Interviewer: The target is an AlpA-family transcriptional regulator from Rhodobacterales. What are the two starting sequences?

Designer: The target and the binder, each numbered along its own chain, are:

Target: MKEVTTDESPFLSVSQLAERYGVSVDCIWRWKRKGSFPKAYKLSSGCTRWRVADIQAHENTLETCFVERLDFQIAC
Starting binder: SREDAFLEEFYGPLDDAPDEILKAIVDIAKSGEDFVGRLRASKVPVMRKNAKLIEKYGMSSEIVFRKVRIYVSDQ

Predicted complex (target, then binder):
Amino acid sequence: MKEVTTDESPFLSVSQLAERYGVSVDCIWRWKRKGSFPKAYKLSSGCTRWRVADIQAHENTLETCFVERLDFQIAC
Amino acid sequence: SREDAFLEEFYGPLDDAPDEILKAIVDIAKSGEDFVGRLRASKVPVMRKNAKLIEKYGMSSEIVFRKVRIYVSDQ
């Protein structure tokens, strides 16, 4: 089998992230170096990946940060 | 791809590198042409290893030079 199932949090490669954000792969490596981007996993030597769940959490933090500060969140 | 494998070996270890190593590669990258030659002539073993990686993968010196300038930028 060549890919994770829908039940699991898949990994993204540097190239997939570059495509996702419309930037160069060098940009992704820079973001990783600077530390303001989700932590990568070294699955083996030369195999750097990110969990989709961590990427989505990062993106949601950017989109929802001020809403949560004003938290009227009984059910919202 | 062969370029992706190169970037893993070239950039991956730099995550653990001291800031002094990053500054050294920036200085070499900003010094002009012959990027690979300057890496090979460096007294710093990591830089000589990086030069060997460029040669191992057959990467263009000019392409790698441009990639490093992006990688070390503050943007």

Every structure and every effect on binding discussed here is a computer prediction; none of these proteins has been made or tested.

Interviewer: Take the first mutation, on the binder's helix 1: Glu8 to Val. How does it fare?

Designer: It is expected to hurt badly, so the starting design remains the parent. In the parent, Glu8 lies against the target's Trp29, Gly46, Cys47 and Thr48, hydrogen-bonds to Thr48 and its backbone, and forms a salt bridge with Arg49. The mutant gives no reliable modelled pose, so its new contacts can't be read. A likely reason for the drop is that valine has neither the charge nor the hydrogen-bonding groups to replace those links.

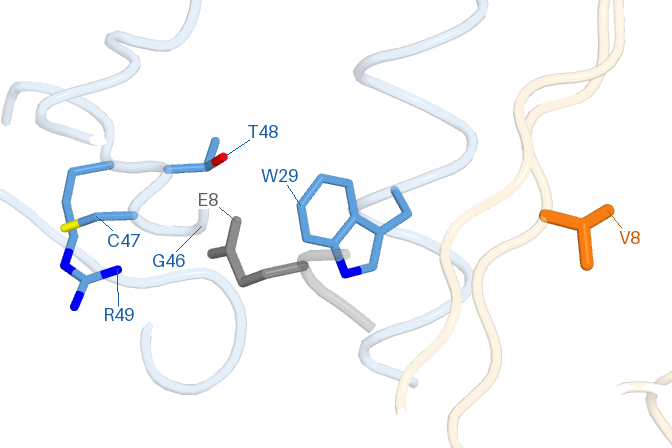
Glu8 to Val, with the old side chain in gray, the new one in orange and the target's Trp29, Gly46, Cys47, Thr48 and Arg49 in blue; the mutant is laid onto the parent's pose. Only one of the repeated predictions is pictured each time, with dashes for its possible hydrogen bonds; the text goes by what most predictions agree on, which may be fewer bonds.

Interviewer: Next, Lys67 to Arg on the binder's helix 5. What does that do?

Designer: Predicted binding is improved by a large margin, and Arg67 enters the parent. Both side chains touch the target's Asp26 and form a salt bridge with it, so the direct contacts alone don't explain the gain. Nearby, the binder's Tyr71 gains a hydrogen bond to the target's Arg33, and Asp74 trades its backbone hydrogen bond to Lys34 for a salt bridge, while Ser73 loses a backbone hydrogen bond to Arg33. Perhaps arginine's larger charged group simply suits Asp26 better.

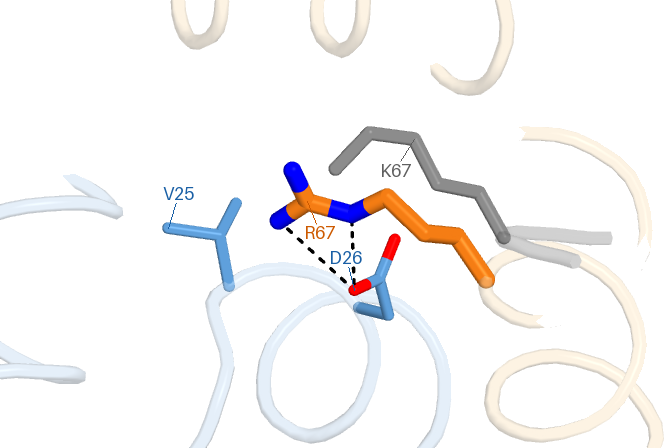
Lys67 to Arg, shown with the target's Val25 and Asp26.

Interviewer: Now two mutations together: Arg67 to Tyr, and Asp74 to Glu in the loop at the binder's end.

Designer: This double mutant comes out far behind in the prediction, and the parent stays. In the parent, Arg67 pairs with the target's Asp26, while Asp74 forms salt bridges with Arg33 and Lys34. The mutant has no dependable pose, so its replacement contacts are unknown. Tyrosine can't supply the positive charge that faces Asp26, which may matter, but the two mutations can't be separated here.

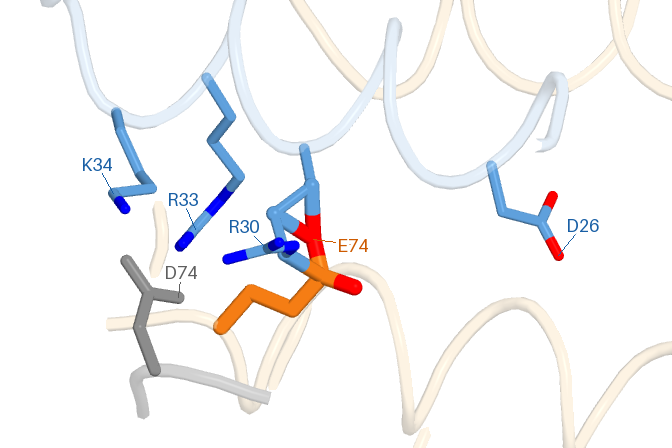
Asp74 to Glu, from the double mutant, with the target's Asp26, Arg30, Arg33 and Lys34.

Interviewer: Back on helix 1, what about Gly12 to Ser?

Designer: It is expected to help, and Ser12 joins the parent. Gly12 only grazes the target's Trp29, whereas Ser12 rests firmly against it. The binder's Asp74 also gains contact with the target's Arg30. A plausible reading is that a small side chain fills space that glycine leaves open.

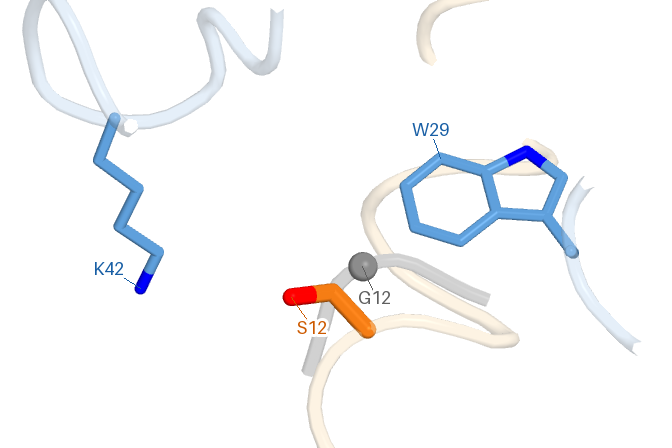
Gly12 to Ser, with the target's Trp29 and Lys42.

Interviewer: Another pair: Glu8 to Asp on helix 1, and Pro18 to Asn in a loop.

Designer: The pair comes out ahead in the prediction, so both mutations are carried forward. Glu8 touches the target's Trp29 and Gly46 and hydrogen-bonds to Thr48 and to the backbone of Cys47 and Thr48. Asp8 keeps all of that and adds close contact with the side chains of Cys47 and Thr48. Elsewhere, Leu7 loses its contact with Val25, and Asp74 loses some contact with Lys34. Residue 18 has no steady contact in either version. The shorter acid may fit this spot more snugly, though asparagine's share remains untested.

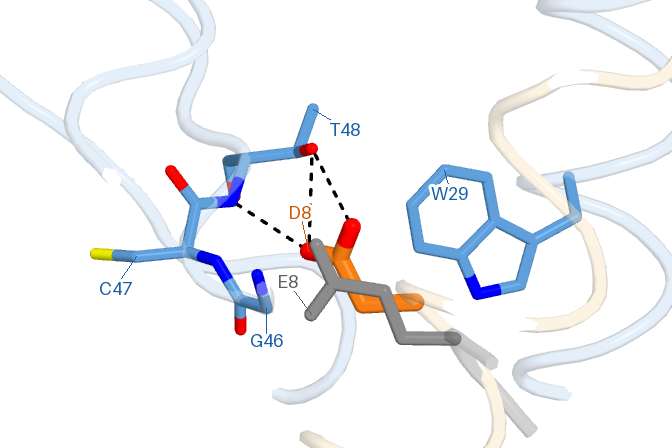
Glu8 to Asp, with the target's Trp29, Gly46, Cys47 and Thr48.

Interviewer: Then Leu7 to Tyr on helix 1, with Ala41 to Ser on helix 3?

Designer: Predicted binding is reduced, and the parent is kept. Leu7 lightly touches the target's Val25 and Trp29; Tyr7 keeps only the light touch on Trp29. Residue 41 has no steady contact before or after. Asp74 even gains a salt bridge with Arg30 and contact with Lys34, which doesn't rescue the mutant. The bulkier, more polar tyrosine may suit the edge of Val25 less well, but this pair can't prove it.

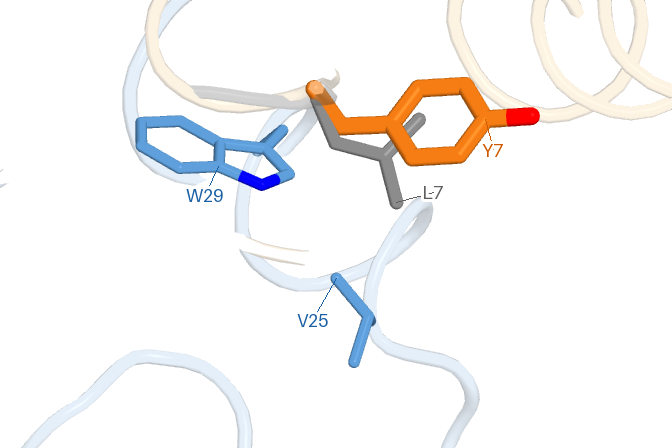
Leu7 to Tyr, with the target's Val25 and Trp29.

Interviewer: What happens with Glu9 to Asp on helix 1 and Leu14 to Met in the loop after it?

Designer: The double mutant comes out behind in the prediction, so the parent stands, even though the local contacts look richer. Glu9 only brushes the target's Ser45 and Gly46, while Asp9 hydrogen-bonds to both and forms a salt bridge with Lys42. Met14 also sits closer to Arg33 than Leu14 does. The losses lie elsewhere: Asp4 gives up its hydrogen bond to Ser15, and Tyr11 gives up its hydrogen bond to Asp26. Those losses may outweigh the gains, and neither mutation can be blamed alone.

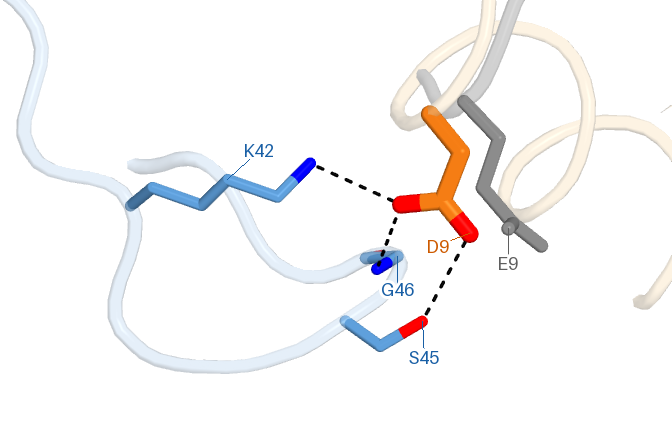
Glu9 to Asp, with the target's Lys42, Ser45 and Gly46.

Interviewer: On helix 3, Arg38 to Lys?

Designer: Predicted binding is essentially unchanged, and the parent is retained. Neither side chain has a steady contact with the target, and the positive charge is preserved, so a flat result is unsurprising.

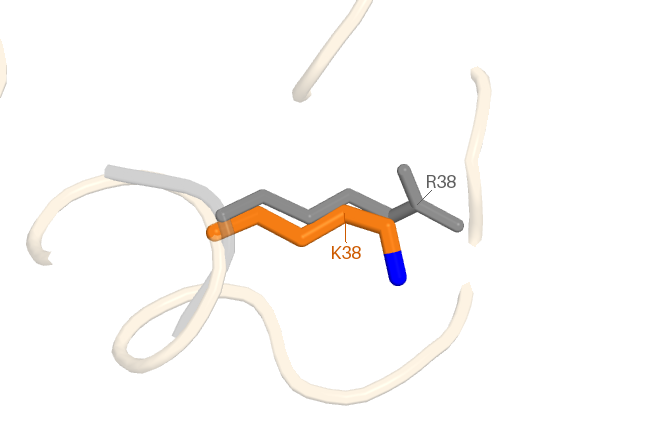
Arg38 to Lys, with no target residue close enough to be drawn.

Interviewer: And that same mutation combined with Asp19 to Phe on helix 2?

Designer: Again there is no real difference, so the parent doesn't change. Asp19 and Phe19 both lack steady target contacts, as do Arg38 and Lys38. Even a switch from an acid to a large aromatic seems to matter little to the prediction when the residue sits away from the interface.

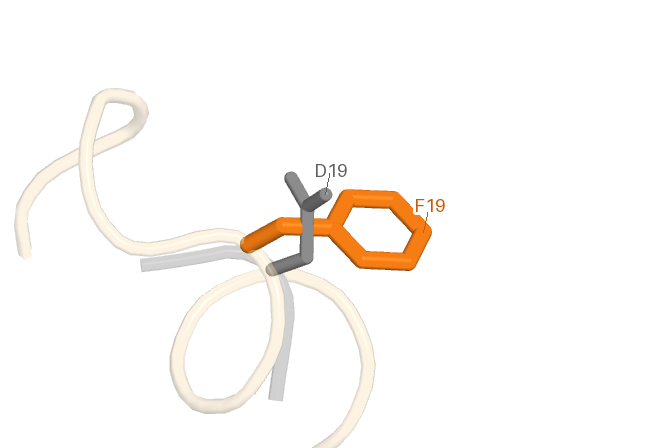
Asp19 to Phe, with no target residue close enough to be drawn.

Interviewer: Tyr11 to Arg, on helix 1?

Designer: This mutation is expected to hurt severely, and Tyr11 stays in the parent. There it lies against the target's Asp26 and Trp29 and hydrogen-bonds to Asp26. The mutant yields no trustworthy pose. Arginine could in principle attract Asp26, but it lacks the aromatic ring that tyrosine offers Trp29, which is a possible reason for the fall.

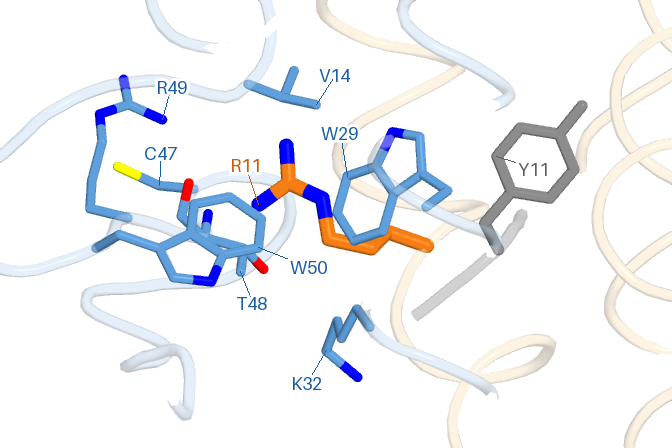
Tyr11 to Arg, laid onto the parent's pose, with target residues including Trp29, Lys32, Cys47, Thr48 and Arg49.

Interviewer: Arg40 to Lys, on helix 3?

Designer: The prediction barely separates this mutant from the parent, which is kept. Residue 40 has no steady target contact either way, and its charge is conserved. The binder's Asp8 loses its side-chain contact with Cys47, without a visible penalty.

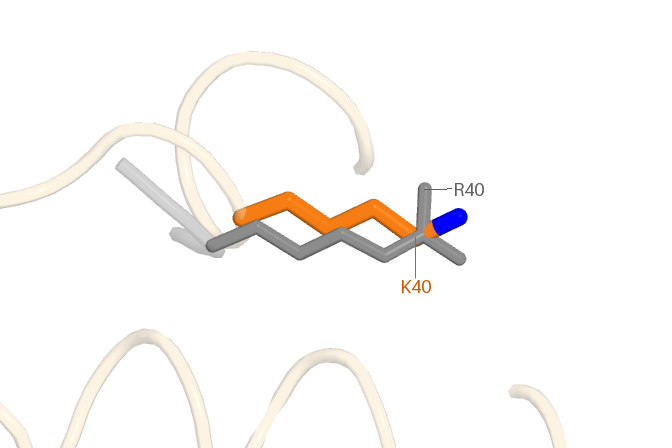
Arg40 to Lys, with no target residue close enough to be drawn.

Interviewer: Arg2 to Met, near the start of helix 1?

Designer: Predicted binding is unchanged, and the parent carries on. Neither residue holds a steady contact with the target, so losing the positive charge appears to cost nothing here.

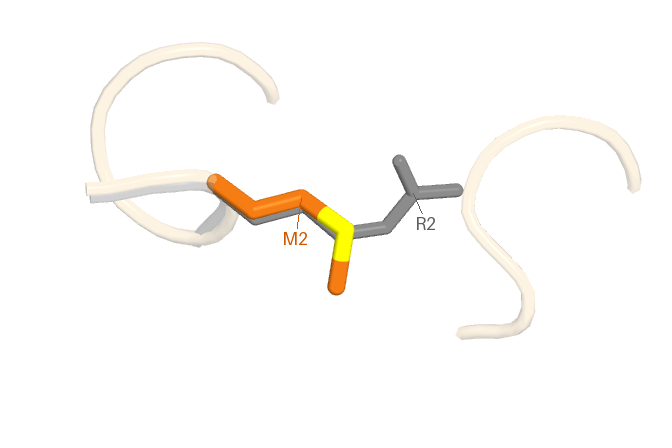
Arg2 to Met, with no target residue close enough to be drawn.

Interviewer: Leu22 to Gln, on helix 2?

Designer: It comes out far behind in the prediction, so Leu22 remains. Both side chains rest against the target's Arg33, but the mutant loses Asp8's links to Cys47 and Asp74's contact with Arg30. A new salt bridge from Asp16 to Lys32 and a backbone hydrogen bond from Val72 to Arg33 don't compensate. Glutamine's polarity may suit this spot less than leucine's greasy surface, though the contacts don't fully explain so large a drop.

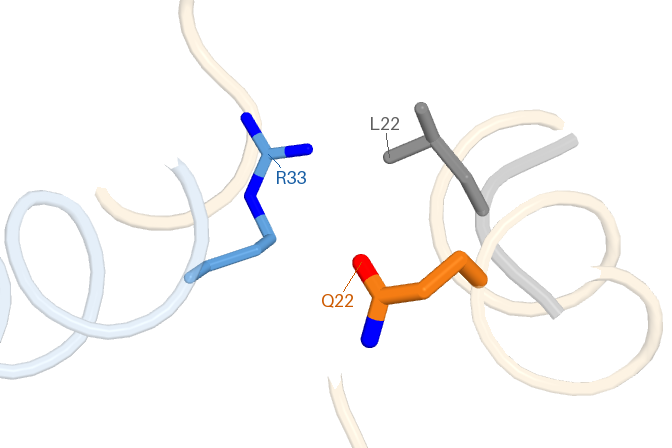
Leu22 to Gln, with the target's Arg33.

Interviewer: Two neighbors in the loop after helix 1: Leu14 to Ala and Asp15 to Leu.

Designer: Predicted binding is sharply reduced, and the parent holds. Leu14 and Asp15 each lightly touch the target's Arg33; Ala14 and Leu15 have no steady contact, and the whole pose shifts. Asp16 and Asp19 pick up salt bridges with Lys32 and Arg33, but Asp4 loses Ser15 and Tyr11 loses Asp26. Removing a negative charge beside Arg33 may contribute, though the effects of the two mutations can't be told apart.

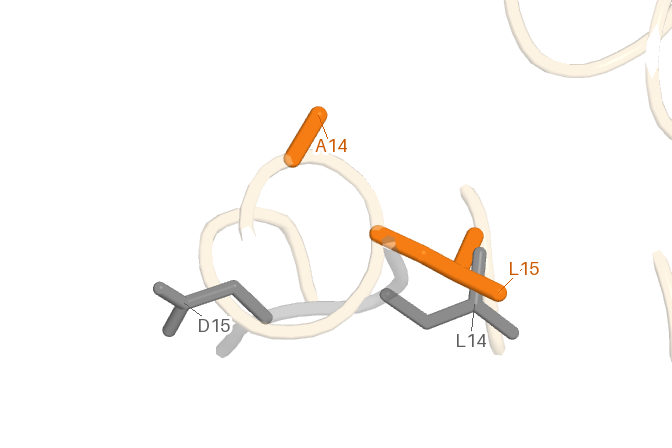
Leu14 to Ala and Asp15 to Leu, with the old binder laid onto the new pose and no target residue close enough to be drawn.

Interviewer: Ala5 to Gly with Leu7 to Phe, both on helix 1?

Designer: The pair is expected to hurt, so it isn't adopted. Residue 5 grazes the target's Gly46 in both versions. Phe7 keeps a light touch on Trp29 but loses Val25, and Asp74 loses its salt bridge with Arg33. The larger aromatic may fit poorly at position 7, but glycine could also play a part.

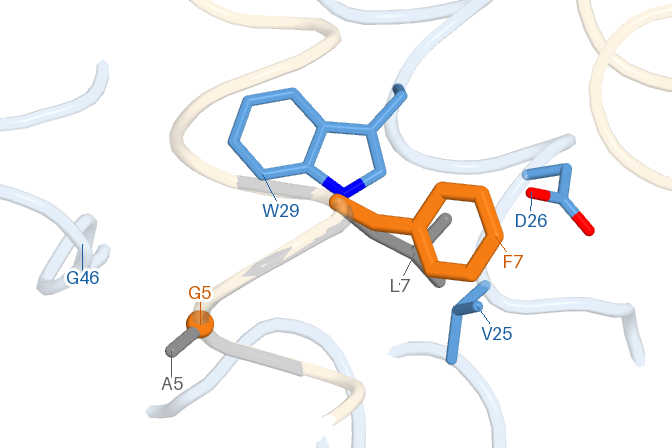
Leu7 to Phe and Ala5 to Gly, with the target's Val25, Asp26, Trp29 and Gly46.

Interviewer: And Leu7 to Tyr by itself?

Designer: Alone, it still comes out behind in the prediction, and the parent is unchanged. As in the earlier pair, the touch on Val25 disappears while a light one on Trp29 remains. So tyrosine is unfavorable here without any help from Ser41, perhaps because of its size or polarity.

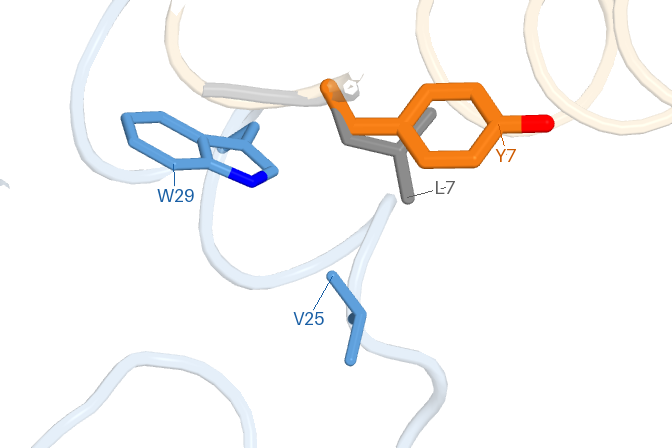
Leu7 to Tyr as a single mutation, with the target's Val25 and Trp29.

Interviewer: Which design finishes best overall?

Designer: The parent carrying Asp8, Ser12, Asn18 and Arg67, which is predicted to bind far better than the starting design.

Final binder: SREDAFLDEFYSPLDDANDEILKAIVDIAKSGEDFVGRLRASKVPVMRKNAKLIEKYGMSSEIVFRRVRIYVSDQ

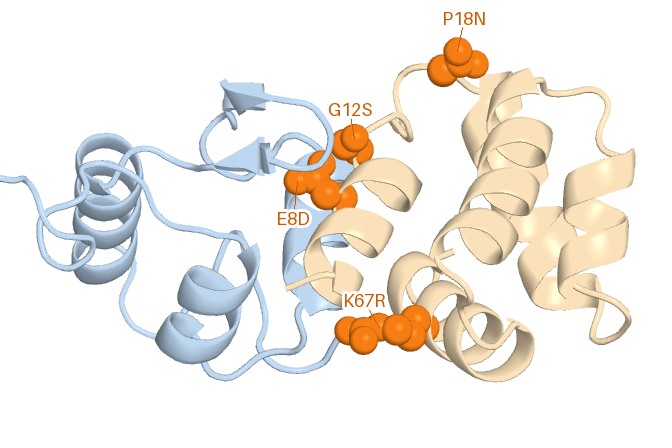
The whole final complex, with the target in pale blue, the binder in pale orange and the side chains that differ from the start as orange spheres.

Interviewer: So what does this target want from a binder?

Designer: The predictions favor matching its charges around a central tryptophan. Near Trp29, Cys47 and Thr48, position 8 needs an acid: valine fares badly, and aspartate is favored over glutamate, with the caveat that it arrives alongside Asn18. Position 11 favors tyrosine, which meets both Trp29 and Asp26, and position 12 favors small serine over glycine.

Facing Asp26, position 67 wants a positive charge, with arginine ahead of lysine. Toward the basic stretch of Arg30, Arg33 and Lys34, the modelled interface relies on Asp16 and Asp74, although neither is tested by itself. Leucine is favored at 22, against Arg33, and at 7, where tyrosine hurts alone and phenylalanine hurts alongside Gly5.

Avoid swapping the acid at 8 for a greasy residue, or the tyrosine at 11 for a charged one. Treat the loop at 14 and 15 with care, since changing both together is costly. Don't judge by contact counts alone either: the Asp9 and Met14 pair gains local contacts and still falls behind. Positions 2, 19, 38 and 40, away from the interface, tolerate the changes tried, so they offer little leverage on predicted binding.